Substitutions in a nanobody directed against a GIY-YIG nuclease family protein

The target is a GIY-YIG nuclease family protein from Fulvivirga sedimenti, possibly a single domain of it.

Target sequence: MTGFFHVYILKCYDGIYYVGRTNDLYRRIKKHNNGEVEYTQSRRPVRMIYYCSFENQFLAIQFEKYLKSGSGRAFMKRHLI

Starting nanobody, numbered sequentially along the chain: QVQLVETGGGLVQAGGSLRLSCVASGGTSSISAMGWFRQAPGKERDFVAGINLDDGETYYQDSVKGRFTISRDNAKNTVYLQMNSLKPEDTAVYYCKAVVRIGGNIFEAKDVWGRGTLVTVSS

All structures and effects on binding described here come from computation, and none has been measured.

1. The first variant combines Ala33Gly in CDR1 with Ile106Pro in CDR3. In the starting design, which is the initial reference, Ala33 rests against the target's Asp14, while Ile106 lies against target Tyr17 and Lys77 and shares a backbone hydrogen bond with that tyrosine. The variant is a better predicted binder and becomes the reference. Gly33 forms a backbone hydrogen bond with Asp14, and Pro106 keeps the isoleucine's contacts while also reaching target Ile81. Removing a methyl group may let CDR1 approach more closely, although the paired substitutions cannot be credited separately.

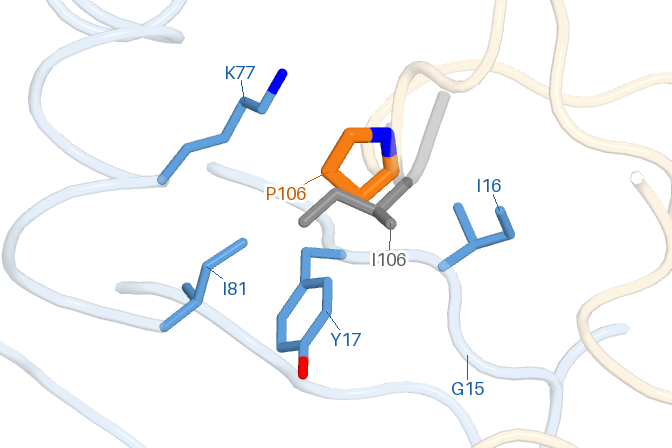
Ile106Pro near target Tyr17, Lys77 and Ile81, with the old side chain in gray, the new one in orange and target residues in blue. Dashes in these pictures mark polar contacts in a single prediction; only those that persist from model to model count as bonds in the text.

2. Gly50Ile adds a branched side chain in CDR2, where the glycine only grazes the target's Tyr13. The result is a poorer predicted binder, and the reference stands. Ile50 meets target Asp14, but the binder's Phe47 loses Tyr13, and its Asn52 and Arg101 lose hydrogen bonds to the target backbone. The added bulk probably displaces the loop bearing Tyr13 and Asp14.

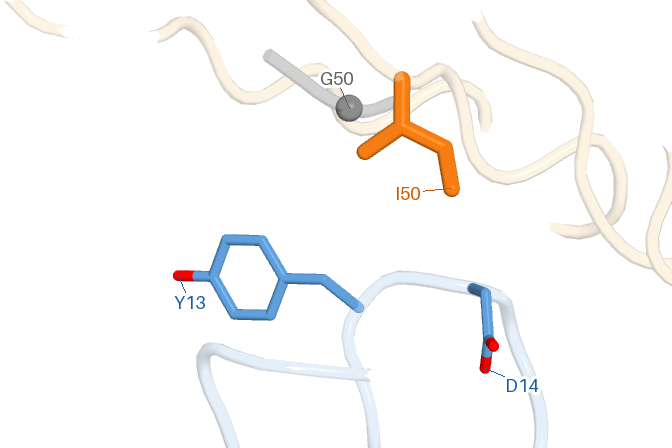
Gly50Ile beside target Tyr13 and Asp14.

3. Gly33Asp replaces the CDR1 glycine whose backbone bonds to that of the target's Asp14. This variant is a far poorer predicted binder and is set aside. No reliable arrangement of the complex emerges, so there are no new contacts to interpret. Plausibly, a carboxylate here both crowds Asp14 and repels it.

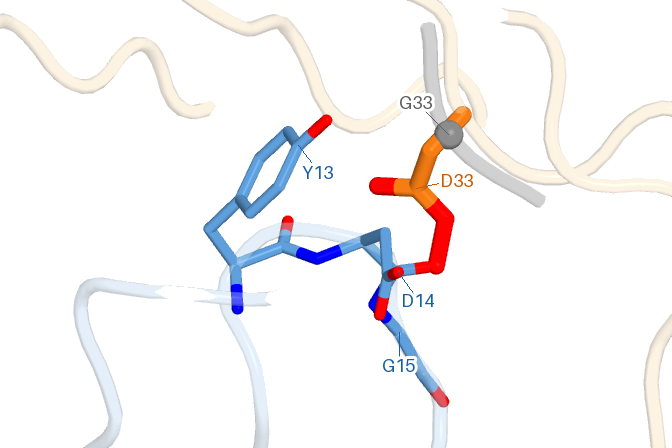
Gly33Asp with target Tyr13, Asp14 and Gly15.

4. In CDR3, Lys97Trp exchanges a lysine that hydrogen-bonds to the backbone of target Ser42 and sits near the similarly charged target Arg43. A far poorer predicted binder results, leaving the reference unchanged. The model cannot place this nanobody on the target with confidence. A rigid indole may simply not fit where a slender amine-tipped chain does, whatever is gained by removing the repulsion.

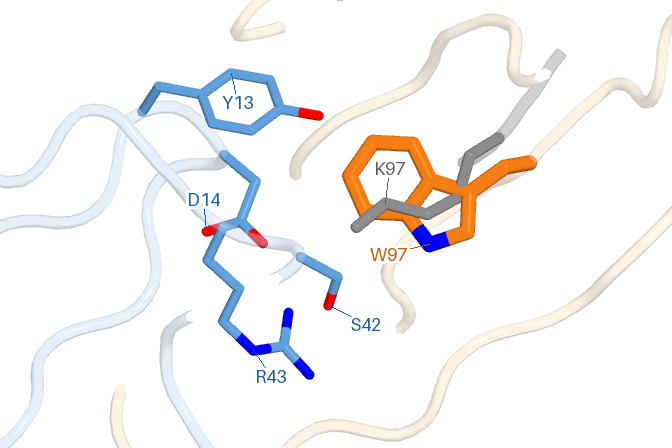
Lys97Trp among target Tyr13, Asp14, Ser42 and Arg43.

5. Val99Thr swaps a methyl group for a hydroxyl at a CDR3 position in contact with the target's Asp14 and Ile16. It yields a far better predicted binder and is carried forward. Thr99 retains both contacts and hydrogen-bonds to Asp14 and target Arg43, while the binder's Lys97 gains a salt bridge to Asp14. Threonine has nearly the shape of valine, so it probably fills the same space while giving the neighbouring charged groups a polar partner.

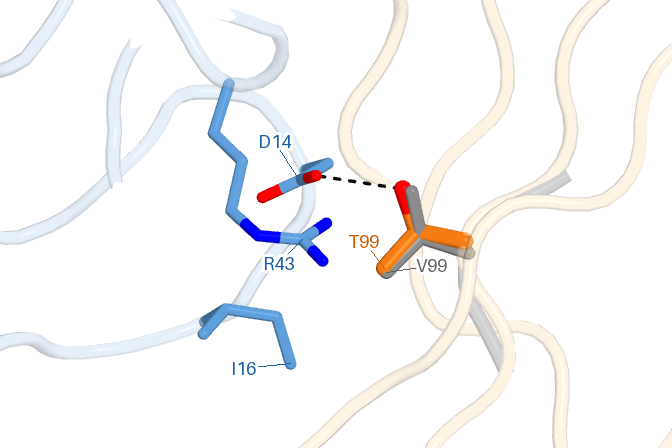
Val99Thr with target Asp14, Ile16 and Arg43.

6. Pro106Ile restores the original residue and is paired with Phe107Leu, also in CDR3. Pro106 touches target Tyr17, Lys77 and Ile81; Phe107 lies against these and target Arg73 and Met76, with a backbone hydrogen bond to target Tyr39. Together the substitutions make a better predicted binder, which becomes the reference. Ile106 keeps the backbone bond to Tyr17. Leu107 gives up Lys77, Ile81 and Tyr39 but reaches target Val19 and Lys68, and the binder's Asn105 takes over from Glu108 at Arg73. Leucine may sit more snugly between strand and helices, though its contribution is not isolated.

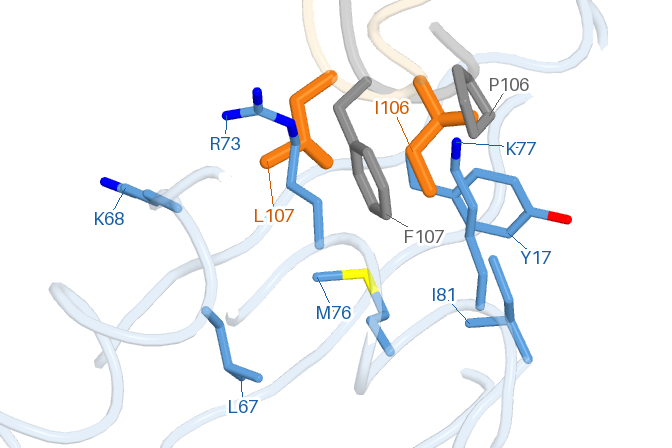
Pro106Ile and Phe107Leu near target Tyr17, Lys68, Arg73, Met76 and Lys77.

7. Gly35Ser in CDR1 accompanies Asn105Glu in CDR3. The glycine has only marginal contact with target Tyr13, whereas the asparagine rests on target Arg73 and hydrogen-bonds to it. The pair gives a far poorer predicted binder and is dropped. Ser35 hydrogen-bonds to Tyr13 and Glu105 forms a salt bridge with Arg73, but the binder's Lys97 loses its bridge to target Asp14. That loss may outweigh the attractive new contacts, although it is unclear which substitution causes it.

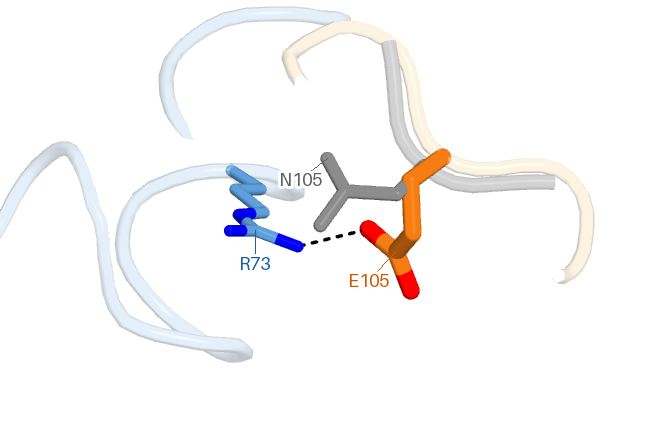
Asn105Glu beside target Arg73.

8. Asn52Val and Asp55Gly both alter CDR2. Asn52 skims the target's Lys11, Cys12, Tyr13 and Gly15, and Asp55 forms a salt bridge with Lys11. Relative to the reference, this is a poorer predicted binder, so neither is kept. Val52 leans on Gly15, Gly55 makes no lasting contact, and the binder's Arg101 loses its hydrogen bond to the Gly15 backbone. Trading polar interactions for a small hydrophobic contact is a likely cost.

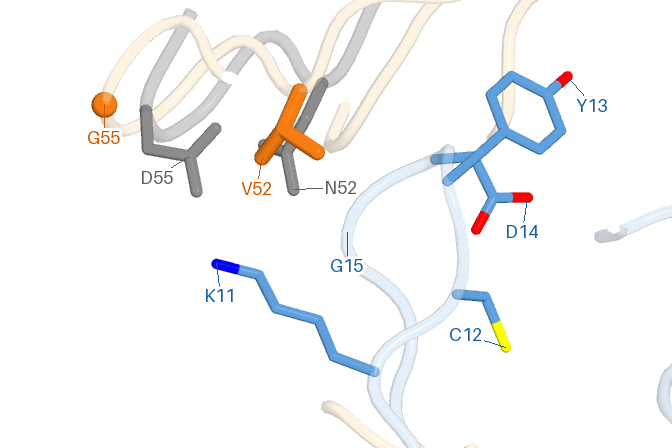
Asn52Val and Asp55Gly along target Lys11 to Gly15.

9. Arg101Gln and Leu107Trp are made together in CDR3. Arg101 donates a hydrogen bond to the backbone of target Gly15, and Leu107 is surrounded by target Tyr17, Val19, Lys68, Arg73 and Met76. The combination is a poorer predicted binder and is not retained. Gln101 merely brushes Gly15 and target Ile16. Trp107 picks up target Lys77 but loses Val19 and Lys68, and the binder's Asn105 leaves Arg73. Either the glutamine's shorter reach or the tryptophan's bulk could be responsible.

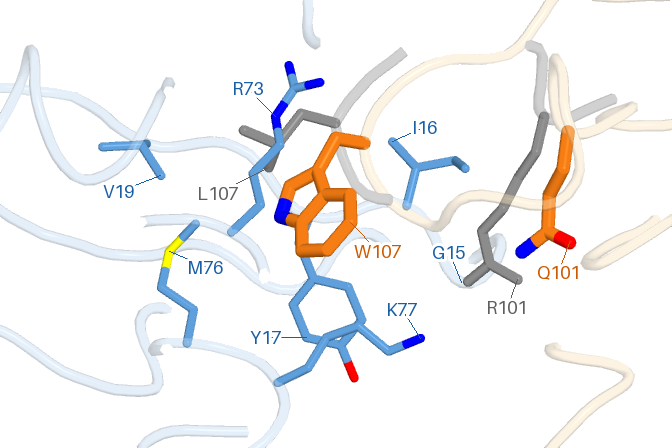
Arg101Gln and Leu107Trp with target Gly15, Tyr17, Val19, Arg73 and Met76.

10. Thr99Lys puts a positive charge in place of the threonine that hydrogen-bonds to target Asp14 and touches target Ile16. The variant is a far poorer predicted binder, and Thr99 stays. Lys99 does form a salt bridge with Asp14, but it abandons Ile16 and presses against the positively charged target Arg43. The binder's Lys97 loses its own bridge to Asp14, and Ala109 its backbone bond to Arg43. The long side chain seems to displace an existing partner while introducing repulsion.

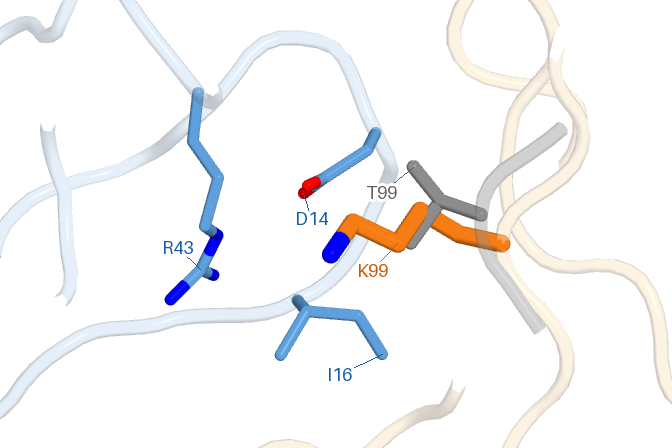
Thr99Lys with target Asp14, Ile16 and Arg43.

11. Thr99Val returns the starting residue to this position, removing the hydroxyl that bonds to the target's Asp14. This makes for a poorer predicted binder, and the reference is unchanged. Val99 still touches Asp14 and target Ile16, but the hydrogen bond is gone, as is the salt bridge from the binder's Lys97. Since the two side chains are similar in shape, the comparison points to the hydroxyl as the useful feature.

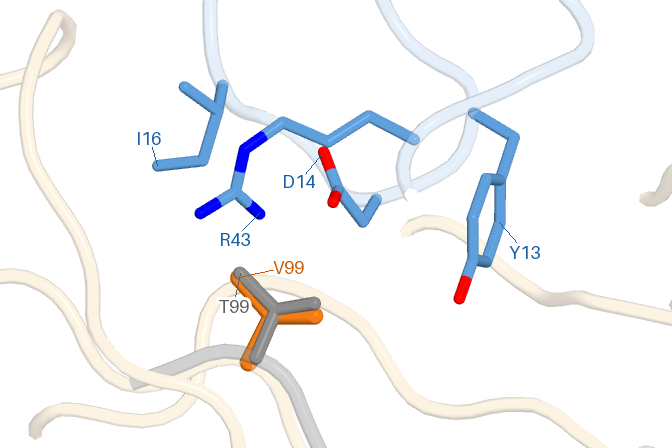
Thr99Val near target Tyr13, Asp14, Ile16 and Arg43.

12. Asn52Tyr places an aromatic ring in CDR2, where the asparagine lightly touches the target stretch from Lys11 to Gly15. What results is a far poorer predicted binder, which is discarded. Tyr52 lies against target Asp14 and Gly15, while the binder loses the contact of Ser32 with Gly15, the backbone bond of Gly33 to Asp14 and the salt bridge of Asp55 to Lys11. The ring appears to wedge CDR1 and CDR2 away from the target.

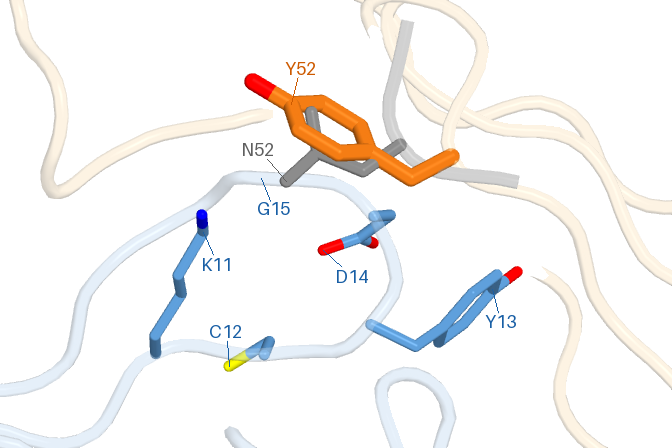
Asn52Tyr along target Lys11 to Gly15.

13. Gly35Leu in CDR1 is combined with Arg101Gln in CDR3. Gly35 scarcely reaches the target's Tyr13, and Arg101 bonds to the backbone of target Gly15. The variant, a far poorer predicted binder, is not carried forward. Leu35 contacts Tyr13 and target Asp14, while Gln101 again fails to replace the arginine's hydrogen bond. The binder's Lys97 loses both Asp14 and target Ser42. As with serine at position 35, a side chain there may disturb the lysine, but neither was tried alone.

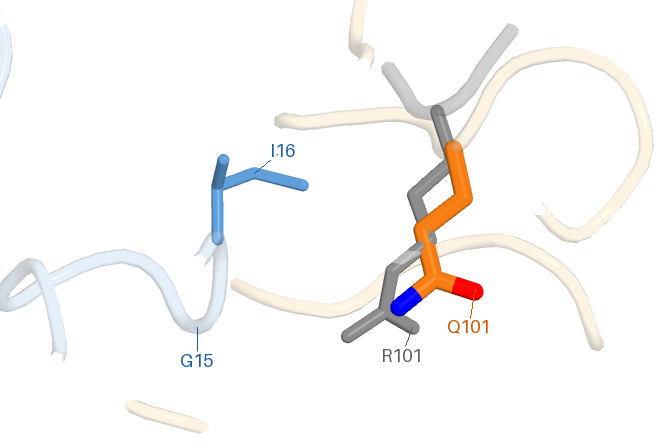
Arg101Gln beside target Gly15 and Ile16.

14. Asn105Asp and Leu107Phe change the CDR3 asparagine that hydrogen-bonds to target Arg73 and the leucine whose contacts include target Val19 and Lys68. They produce a poorer predicted binder, so the reference holds. Asp105 forms a salt bridge with Arg73. Phe107 keeps target Tyr17, Arg73 and Met76 and regains the backbone bond to target Tyr39, but misses Val19 and Lys68, as tryptophan does. This fits a preference for leucine, although the aspartate may share the responsibility.

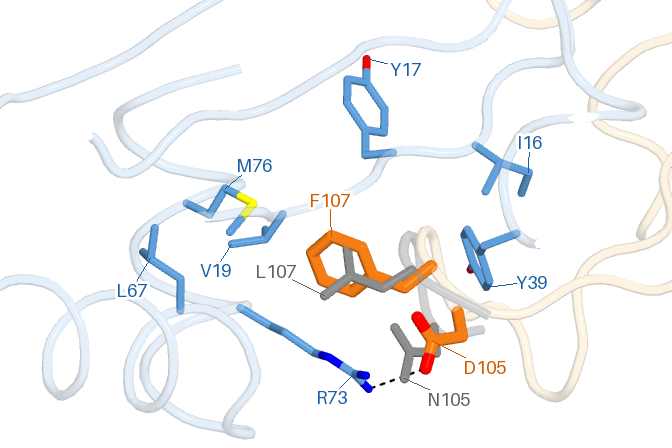
Asn105Asp and Leu107Phe with target Tyr17, Val19, Tyr39, Arg73 and Met76.

15. Thr99Ile substitutes a larger, nonpolar side chain for the threonine that engages the target's Asp14 and Ile16. The outcome is a far poorer predicted binder, and the threonine remains. Ile99 touches both residues but cannot supply the hydrogen bond. Salt bridges from the binder's Lys97 to Asp14 and from Glu57 to target Lys11 disappear. The penalty exceeds that of valine, suggesting that extra volume compounds the loss of the hydroxyl.

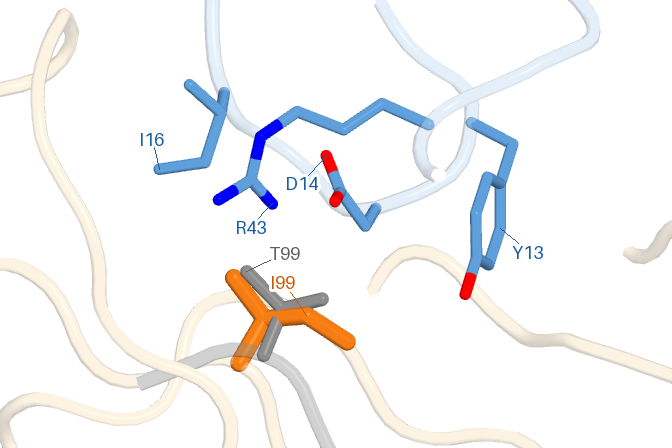
Thr99Ile near target Tyr13, Asp14, Ile16 and Arg43.

16. Asn52Tyr is paired with Asp54Tyr in CDR2, where both original residues make only glancing contact around target Gly15. This is a far poorer predicted binder than the reference and is not adopted. Tyr52 again lies on Gly15 and target Asp14, the binder's Gly33 again loses its backbone bond, and Tyr54 finds no consistent partner. Because Asn52Tyr alone has a similarly large effect, it probably suffices to explain the result.

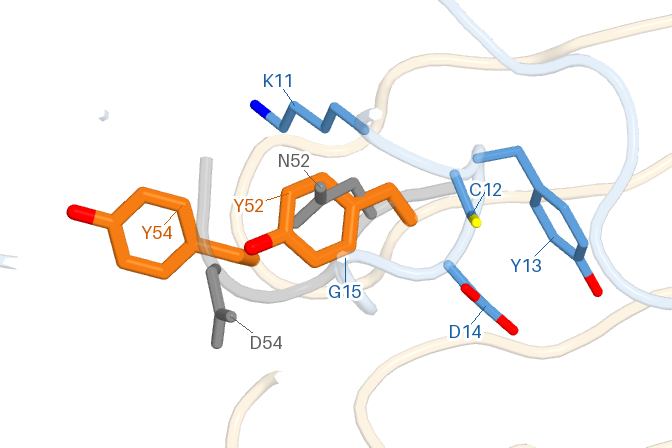
Asn52Tyr and Asp54Tyr along target Lys11 to Gly15.

The best design overall is variant 6, a far better predicted binder than the starting nanobody, with a confidently modelled interface. It differs from the start by Ala33Gly, Val99Thr and Phe107Leu.

Final sequence: QVQLVETGGGLVQAGGSLRLSCVASGGTSSISGMGWFRQAPGKERDFVAGINLDDGETYYQDSVKGRFTISRDNAKNTVYLQMNSLKPEDTAVYYCKATVRIGGNILEAKDVWGRGTLVTVSS

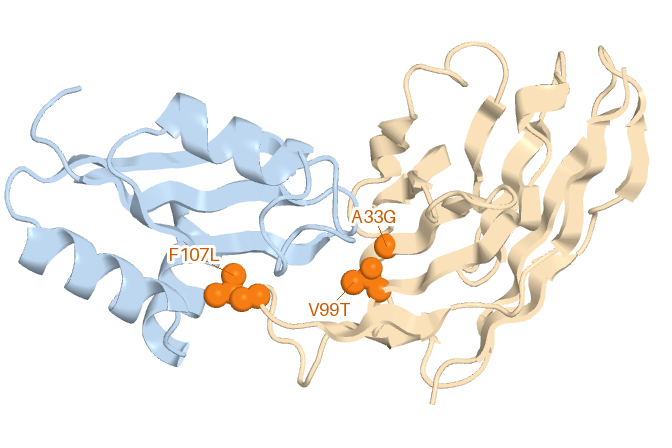
The final complex, with the target in pale blue, the binder in pale orange and the side chains that differ from the start as orange spheres.

The predictions favor a close, polar fit around the target's Asp14. On the binder, this means glycine at 33 for backbone hydrogen bonding, a small hydroxyl-bearing residue at 99, and lysine at 97 to link Asp14 with target Ser42. Thr99 has the clearest support from single substitutions. Around this centre, the binder's Asp55 and Glu57 pair with target Lys11, Arg101 bonds to the backbone of target Gly15, Asp111 engages target Ser42 and Arg43, and Phe47 and Tyr59 cover target Tyr13 and Pro45.

At the neighbouring patch, the predictions favor a backbone bond from binder position 106 to target Tyr17, which isoleucine and proline both allow. They also lean towards leucine over an aromatic residue at 107 and a neutral amide at 105, though these preferences rest on paired substitutions.

Chiefly to be avoided are added bulk at binder positions 50, 52 and 97, probably any side chain at 35, an aspartate at 33, and a nonpolar or long, positive residue at 99. In these models, a new contact seldom pays when it disrupts the hydrogen bonds and salt bridges around the target's Asp14.